# Substitutions in an antibody Fv against a phage protein

The site on this phage protein poses a mixed chemical problem. A loop rich in aromatic rings lies beside helices bearing charged side chains, so a binder must cover nonpolar surface while accommodating the polar groups around it. All structures and binding outcomes here are computational estimates, and none has been measured.

Target: MIKNSLQAKELAVILSVSKSKAGQIIRELNKELEDEGYIAIRGRIPVQLAREKFPYHGLSDERIMEALKKENE

Starting Fv: VH: QVQLQESGPGLVKPSQTLSLTCTVSGGSITSSNSYWSWIRQPPGKGLEWIGVILYGVSPLYSPSLKSRVSISWDTSKNQFSLKLSSVTPADTAVYYCARADVSRRRTALDYWGQGTMVTVSS VL: QSALTQPPSVSGTPGQSVTISCAGANNDVVNFDLVSWYQQLPGTAPKLMIYKVSNRPSGIPDRFSGSKSGNTASLTISGLQAEDEADYYCASFGTSPPLVFGTGTKLTVL

Folding the sequences together gives this model.
Amino acid sequence: MIKNSLQAKELAVILSVSKSKAGQIIRELNKELEDEGYIAIRGRIPVQLAREKFPYHGLSDERIMEALKKENE
Amino acid sequence: QVQLQESGPGLVKPSQTLSLTCTVSGGSITSSNSYWSWIRQPPGKGLEWIGVILYGVSPLYSPSLKSRVSISWDTSKNQFSLKLSSVTPADTAVYYCARADVSRRRTALDYWGQGTMVTVSS
Amino acid sequence: QSALTQPPSVSGTPGQSVTISCAGANNDVVNFDLVSWYQQLPGTAPKLMIYKVSNRPSGIPDRFSGSKSGNTASLTISGLQAEDEADYYCASFGTSPPLVFGTGTKLTVL
């Protein structure tokens, strides 16, 4: 697992949304980063940003791994 | 500016379903930066979080209320609603709706409605 | 019960500083960096005073400040004024429950 950034597939599981919706969310958040003068990485968001943007979901490494296990079943 | 207003019956009988609506103006309920919450406060007591929605994402609920609560939205009216089933007098409280703003890495409940008192009594 | 414990009451005189603590009880408080503080004047809705431990929203006087150490967040009100008399609540976003309010503190200005 990549602990410092998230892709659409990981965010989709955590937020219980489609992969397409998660991709849209990532694009919107990366535009916000770029508007603030930061360099964004296409298709990924930093975990620290995600924790601040999705505070209710408690984005710990353990919860991300648990959600990915359930997707693979 | 964003404004929130709670509405619904002030008196509900035990065993019935409490139903409240929060009307949002000056902002969109479908914003990707805004979480919409219900919080309650029994008379003379503290604040209790009930649940939250983010448009397009499954709602999250307080574990203590999860079996009795649902939160939904009506995007055409820019509203979100609370239903709490099987109420008892212990559900008597002021009910608030609130926005959790996560824009620009600010993460907090920045706008609250004025609150509406709901009494559960025969 | 709330996982965030505050003193039930604190008091001070005008011009003094008071500090209200907000202590987490367990290690499952996922992100104590996402602590916020709310003022509730009698008969009114809560108002955001501090977010992310120590940040003030626009319009909040700089005599309100926040900090944390370990599992305890603190709100400090310096230069106490009569209008600061209110109930104060901390809140923390976390894993379970997703949002927890503290037990609340009544501040009395003598």
């Amino acid at each position: 697992m990549i602990k410092n950034s998230l892709q659409a597939k990981e965010l989709a599981v955590i937020l219980s949304v489609s992969k397409s919706k998660a991709g849209q969310i990532i694009r919107e958040l990366n535009k916000e980063l770029e508007d603030e003068g930061y360099i964004a990485i296409r298709g990924r968001i930093p975990v620290q940003l995600a924790r601040e943007k999705f505070p209710y979901h408690g984005l710990s490494d353990e919860r991300i791994m648990e959600a990915l296990k359930k997707e693979n079943e | 500016q964003v404004q929130l207003q709670e509405s619904g019956p002030g008196l509900v009988k035990p065993s019935q379903t409490l139903s409240l609506t929060c009307t949002v103006s000056g902002g969109s309920i479908t914003s990707s930066n805004s979480y919409w919450s219900w919080i309650r406060q029994p008379p003379g007591k503290g604040l209790e979080w009930i649940g939250v929605i983010l448009y397009g994402v499954s709602p999250l609920y307080s574990p203590s209320l999860k079996s009795r609560v649902s939160i939904s939205w009506d995007t055409s009216k820019n509203q979100f609603s609370l239903k709490l089933s099987s109420v008892t007098p212990a559900d008597t409280a002021v009910y608030y709706c609130a926005r959790a703003d996560v824009s620009r890495r600010r993460t907090a409940l920045d706008y609250w409605g004025q609150g509406t008192m709901v009494t559960v009594s025969s | 019960q709330s996982a965030l414990t505050q003193p039930p009451s604190v008091s001070g005189t005008p011009g003094q500083s008071v500090t209200i603590s907000c202590a987490g009880a367990n290690n499952d408080v996922v992100n104590f960096d996402l602590v916020s503080w709310y003022q509730q004047l009698p008969g009114t809705a809560p108002k955001l005073m501090i977010y992310k431990v120590s940040n003030r929203p626009s319009g909040i006087p700089d005599r309100f400040s926040g900090s944390k150490s370990g599992n305890t967040a603190s709100l400090t009100i310096s230069g106490l004024q009569a209008e600061d008399e209110a109930d104060y609540y901390c809140a923390s976003f976390g894993t379970s429950p997703p949002l927890v309010f503290g037990t609340g503190t009544k501040l009395t200005v003598l």

Numbering is sequential along each chain, and binder residues are marked VH or VL. At the start, target Y56 is surrounded by VH Y35, W49, V52, L60 and A100 and by VL F93, P98 and L99. VH R105 and VL K52 form salt bridges with target E36 and E52, respectively. Each step modifies the working design, the best one so far.

Step 1. In CDR-H3, VH takes A to G at position 108 and L to F at position 109. Computationally, this binder compares favorably with the starting design. VH residue 108 has no stable target contact before or after, and VH residue 109 only grazes target Y56 in either form. Some contacts disappear, including the hydrogen bond from VH S37 to target Y56, so the contacts do not explain the gain. Both substitutions are kept.

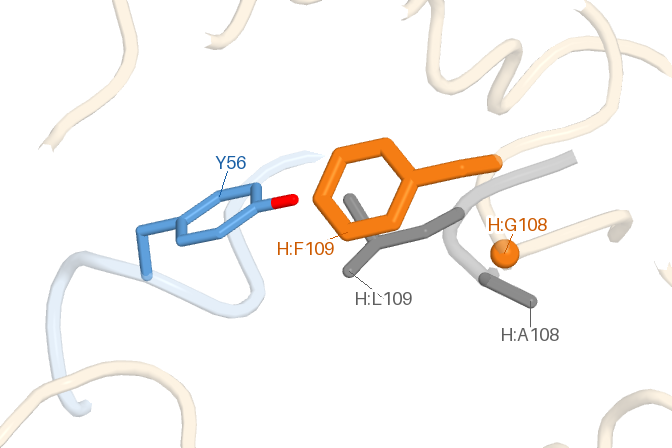
VH A to G at position 108 and L to F at position 109, with old side chains in gray, new ones in orange and target Y56 in blue. The close-ups each come from a single predicted structure, whose polar contacts are dashed; the discussion ignores those that don't recur across predictions.

Step 2. VH V to G at position 102 and R to P at position 105, placed in the working design, shift predicted binding unfavorably. Glycine keeps the backbone hydrogen bond to target K53 but loses valine's packing against it. Proline gives up the salt bridges to target E36 and E52. VH R104 takes these over, while VL K52 loses its own to target E52. The compensation appears incomplete, and the pair is dropped.

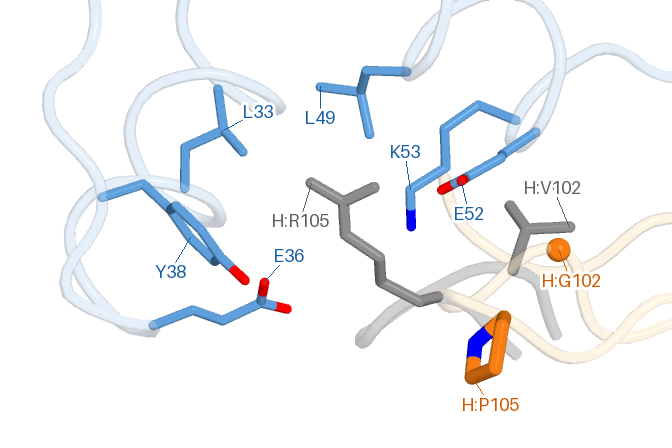
VH V to G at position 102 and R to P at position 105, with target residues including E36, E52 and K53.

Step 3. Compared with the working design, the binder carrying VH S to A at position 32 and T to K at position 107 shows a large loss of predicted affinity. Beforehand, the serine hydrogen-bonds to target E28 and the threonine lightly brushes target E52. Alanine lacks the hydroxyl and lysine adds length and charge, but the variant cannot be placed reliably on the target, so the cause stays open. Neither is kept.

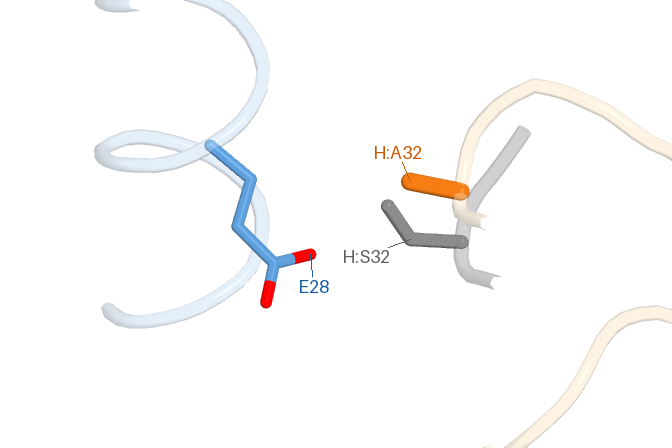
VH S to A at position 32, with target E28.

Step 4. After VH S to G at position 58, the modelled interface is plausibly more stable. Neither residue holds a lasting target contact from this CDR-H2 position, but VH V102 now rests against target P55 and VH R105 against target E52. Glycine permits backbone angles that serine disfavors, which may let the binder settle more closely. It joins the working design.

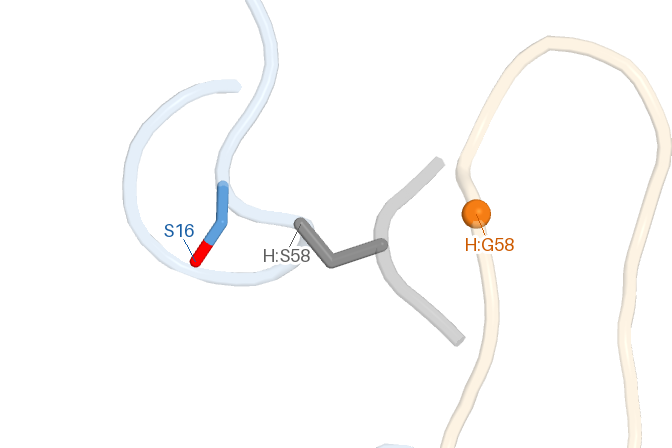
VH S to G at position 58, with target S16.

Step 5. Substituting V to A at VH position 52 and F to I at VL position 93 sharply reduces predicted affinity. In the working design, both original residues press against target Y56, and the phenylalanine also covers target P55. Smaller side chains may leave that tyrosine poorly enclosed, though no dependable model of the complex emerges to show it. Both are discarded.

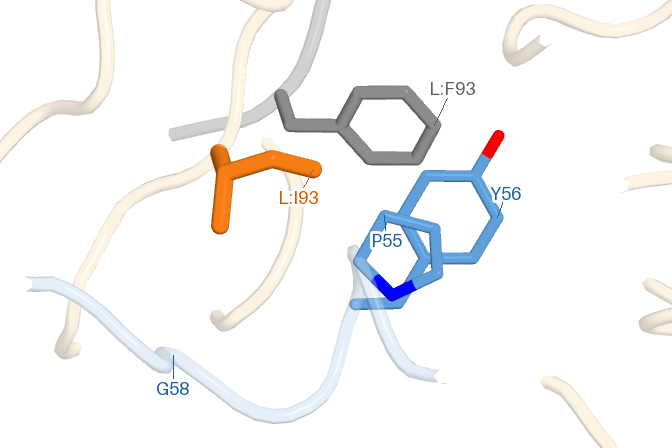
VL F to I at position 93, with target P55, Y56 and G58.

Step 6. Computationally, the binder carrying VH L to S at position 60 binds less favorably than the working design. Leucine lies against target Y56 and H57, whereas serine hydrogen-bonds to the Y56 backbone. VH Y35 and V102 also lose target P55, and VL L99 loses target Y56. In this setting the new bond seems not to repay the lost packing, and leucine stays.

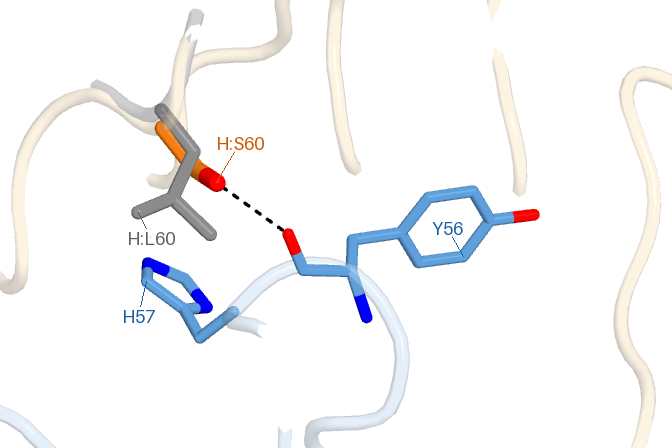
VH L to S at position 60, with target Y56 and H57.

Step 7. Introducing VH L to Q at position 54 and R to Q at position 106 makes computed binding far less favorable. The leucine contacts target F54, while the arginine has no persistent partner on the target. A polar amide probably suits the phenyl ring poorly, but the variant's binding geometry is uncertain and the two effects cannot be separated. The working design is unchanged.

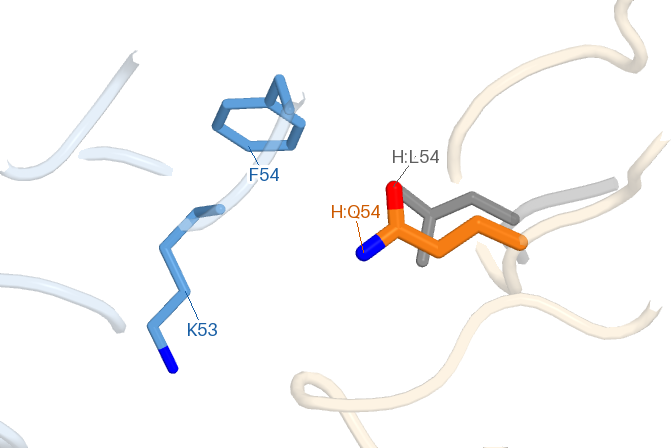
VH L to Q at position 54, with target K53 and F54.

Step 8. Relative to the working design, the binder with VH V to A at position 52 and VL F to L at position 93 shows a steep drop in expected affinity. No trustworthy arrangement replaces the original packing around target P55 and Y56. Because this step shares its alanine with step 5, neither shows whether VL position 93 needs an aromatic ring. The pair is set aside.

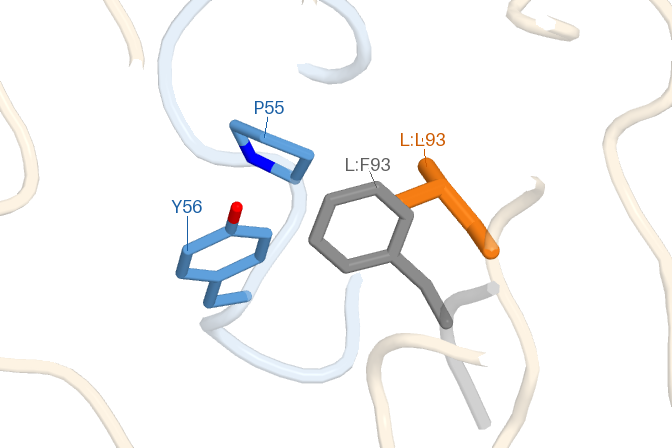
VL F to L at position 93, with target P55 and Y56.

Step 9. With VH V to N at position 57 and V to Y at position 102, the interface is predicted to be much less stable. VH V57 sits on a nonpolar patch formed by target L15 and V17, and VH V102 fits against target K53 and P55. Asparagine may be too polar or tyrosine too bulky, but the new complex is too uncertain to tell. Both valines remain.

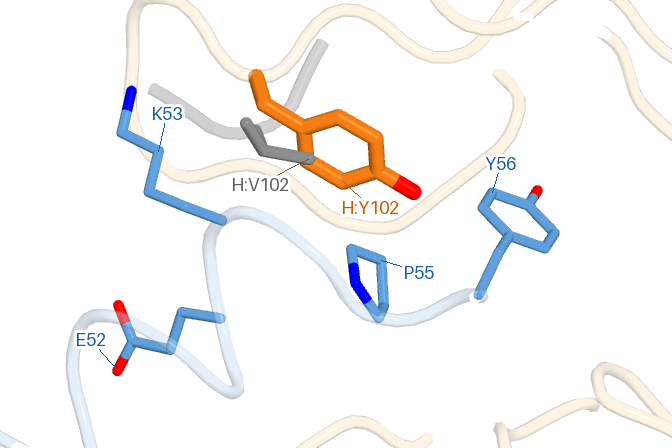
VH V to Y at position 102, with target E52, K53, P55 and Y56.

Step 10. The substitution of V to K at VH position 52 greatly reduces computed affinity. Valine lines the pocket for target Y56, and the lysine variant finds no convincing placement. A long, charged side chain probably fits badly in this largely nonpolar space, so valine is retained.

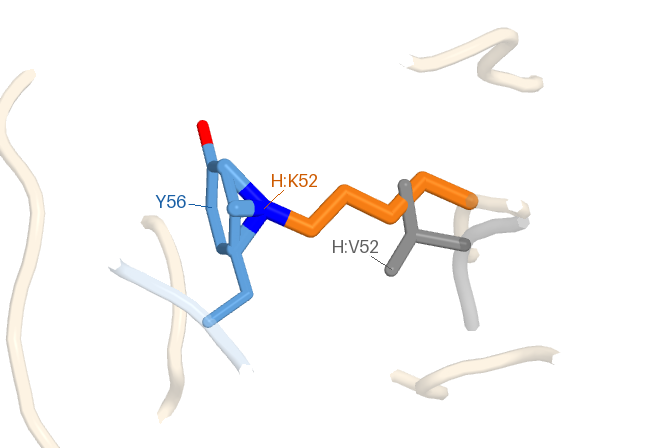
VH V to K at position 52, with target Y56.

Step 11. The binder carrying VH Y to H at position 35 and VL N to Y at position 31 is computed to bind more favorably than the working design. Histidine preserves the hydrogen bond to the target K53 backbone and the packing against Y56, but releases target P55 and H57. In CDR-L1, where asparagine makes no regular contact, tyrosine lies on target G58 and L59 and hydrogen-bonds to the backbone of target L59 and S60. The wider footprint may explain the gain, although neither substitution is tested alone. Both are carried forward.

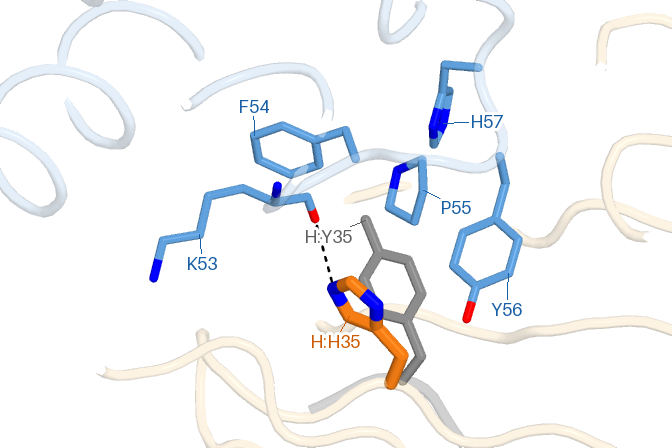
VH Y to H at position 35, with target K53 through H57.

Step 12. VH L to Q at position 54 and VL Y to D at position 31, placed in the working design, shift predicted binding sharply for the worse. Leucine's packing against target F54 and Y56 gives way to glancing contacts, and aspartate loses tyrosine's hold on target G58 through S60. Glutamine at this position accompanies a large loss in step 7 too, which casts suspicion on it without isolating it. Neither substitution is kept.

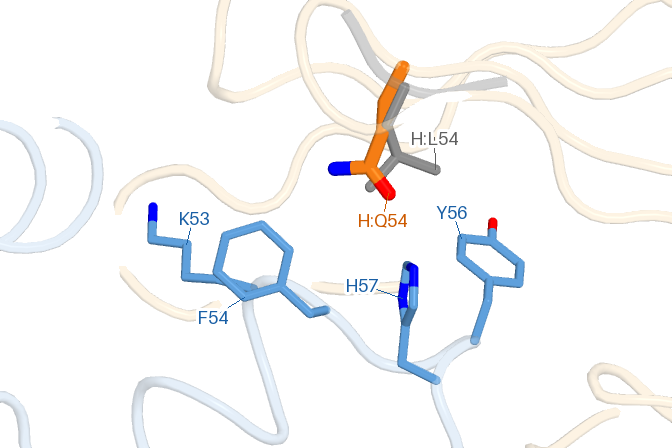
VH L to Q at position 54, with target K53, F54, Y56 and H57.

Step 13. Compared with the working design, the binder carrying VH L to N at position 60 shows a loss of predicted affinity. Asparagine hydrogen-bonds to the target Y56 backbone, and nearby CDR-H2 residues gain contacts with target H57. However, VH residues 49, 54 and 60 stop packing against target Y56, and VL Y31 loses its hydrogen bond to target L59. These losses may outweigh the gains, and asparagine is dropped.

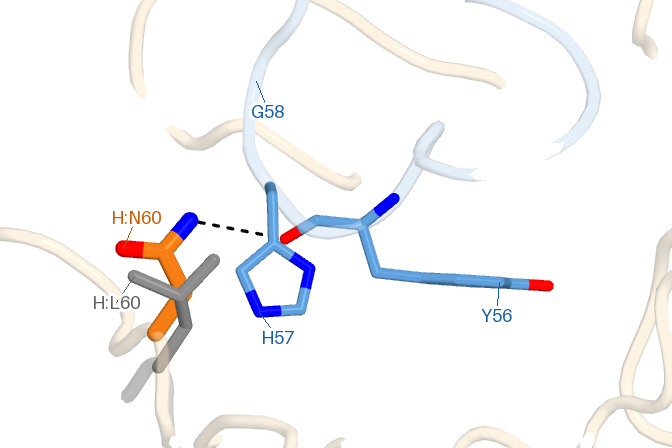
VH L to N at position 60, with target Y56, H57 and G58.

Step 14. After VH L to S at position 60, now alongside VH H35 and VL Y31, the modelled interface is plausibly about as stable as before. Serine only skims target Y56, where leucine packs against both Y56 and H57, so the contacts do not account for the tie. The contrast with step 6 suggests that serine's cost depends on the surrounding sequence. The working design keeps leucine.

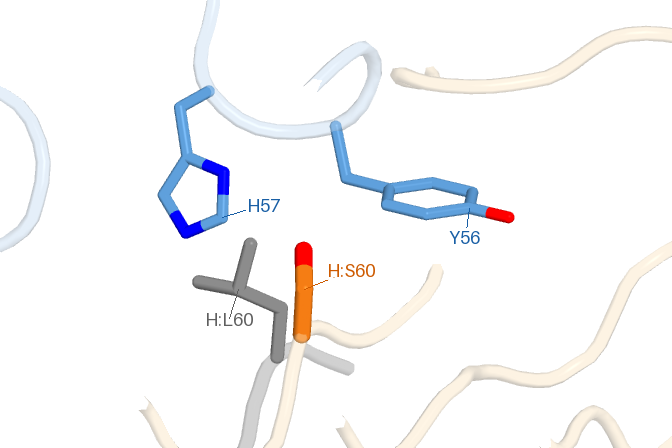
VH L to S at position 60, with target Y56 and H57.

Step 15. Substituting L to S at VH position 60 and P to D at VL position 97 enhances predicted affinity. The binder shifts on the target, with serine hydrogen-bonding to the target Y56 backbone and resting against H57. VH G58 gains backbone hydrogen bonds to target L15 and H57, and VH A100 meets target Y56. Meanwhile, VH N33 loses its bonds to target E32 and K53, and VH W49 leaves target Y56. VL residue 97 has no sustained target contact in either form, yet comparison with step 14 points to aspartate as the difference when serine is present. Replacing proline may free CDR-L3 to accommodate the shift. Both are kept.

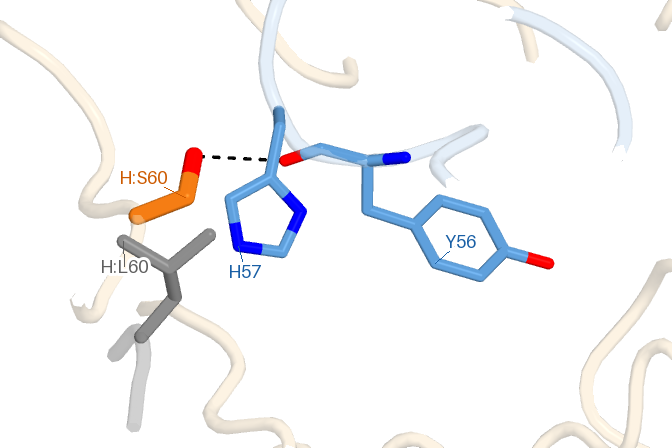
VH L to S at position 60, with target Y56 and H57.

The design from step 15 is the best overall and is predicted to bind far better than the start. It carries VH H35, G58, S60, G108 and F109 with VL Y31 and D97, and its interface is modelled with confidence.

Final Fv: VH: QVQLQESGPGLVKPSQTLSLTCTVSGGSITSSNSHWSWIRQPPGKGLEWIGVILYGVGPSYSPSLKSRVSISWDTSKNQFSLKLSSVTPADTAVYYCARADVSRRRTGFDYWGQGTMVTVSS VL: QSALTQPPSVSGTPGQSVTISCAGANNDVVYFDLVSWYQQLPGTAPKLMIYKVSNRPSGIPDRFSGSKSGNTASLTISGLQAEDEADYYCASFGTSDPLVFGTGTKLTVL

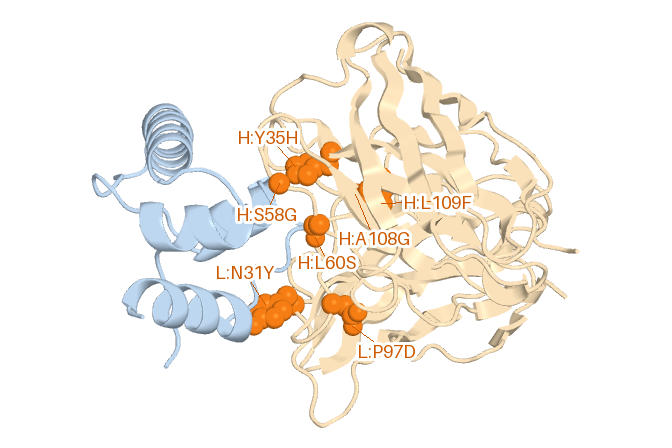
The final complex, with the target in pale blue, the binder in pale orange and side chains that differ from the start as orange spheres.

The predictions favor a snug, largely nonpolar pocket for target Y56, built from VH H35, V52, A100 and F109 and VL L99, with a hydrogen bond from the VH G108 backbone. Around it they favor aliphatic side chains: VH L54 on target F54, VH V57 on target L15 and V17, and VH V102 on target K53 and P55. Positive charges at VH 105 and VL 52 pair with the target's glutamates, E36 and E52, while aromatic rings at VL 31 and 93 cover target R51 and S60. Glycine suits VH 58, and serine at VH 60 is favored only in the company of VL D97.

The clearest thing to avoid is lysine at VH 52, and asparagine at VH 60 is also disfavored. With less certainty, because the substitutions come in pairs, the predictions argue against shrinking VH V52 and VL F93 together, placing polar amides at VH 54 or 57, putting aspartate at VL 31, or greatly changing the size of VH V102.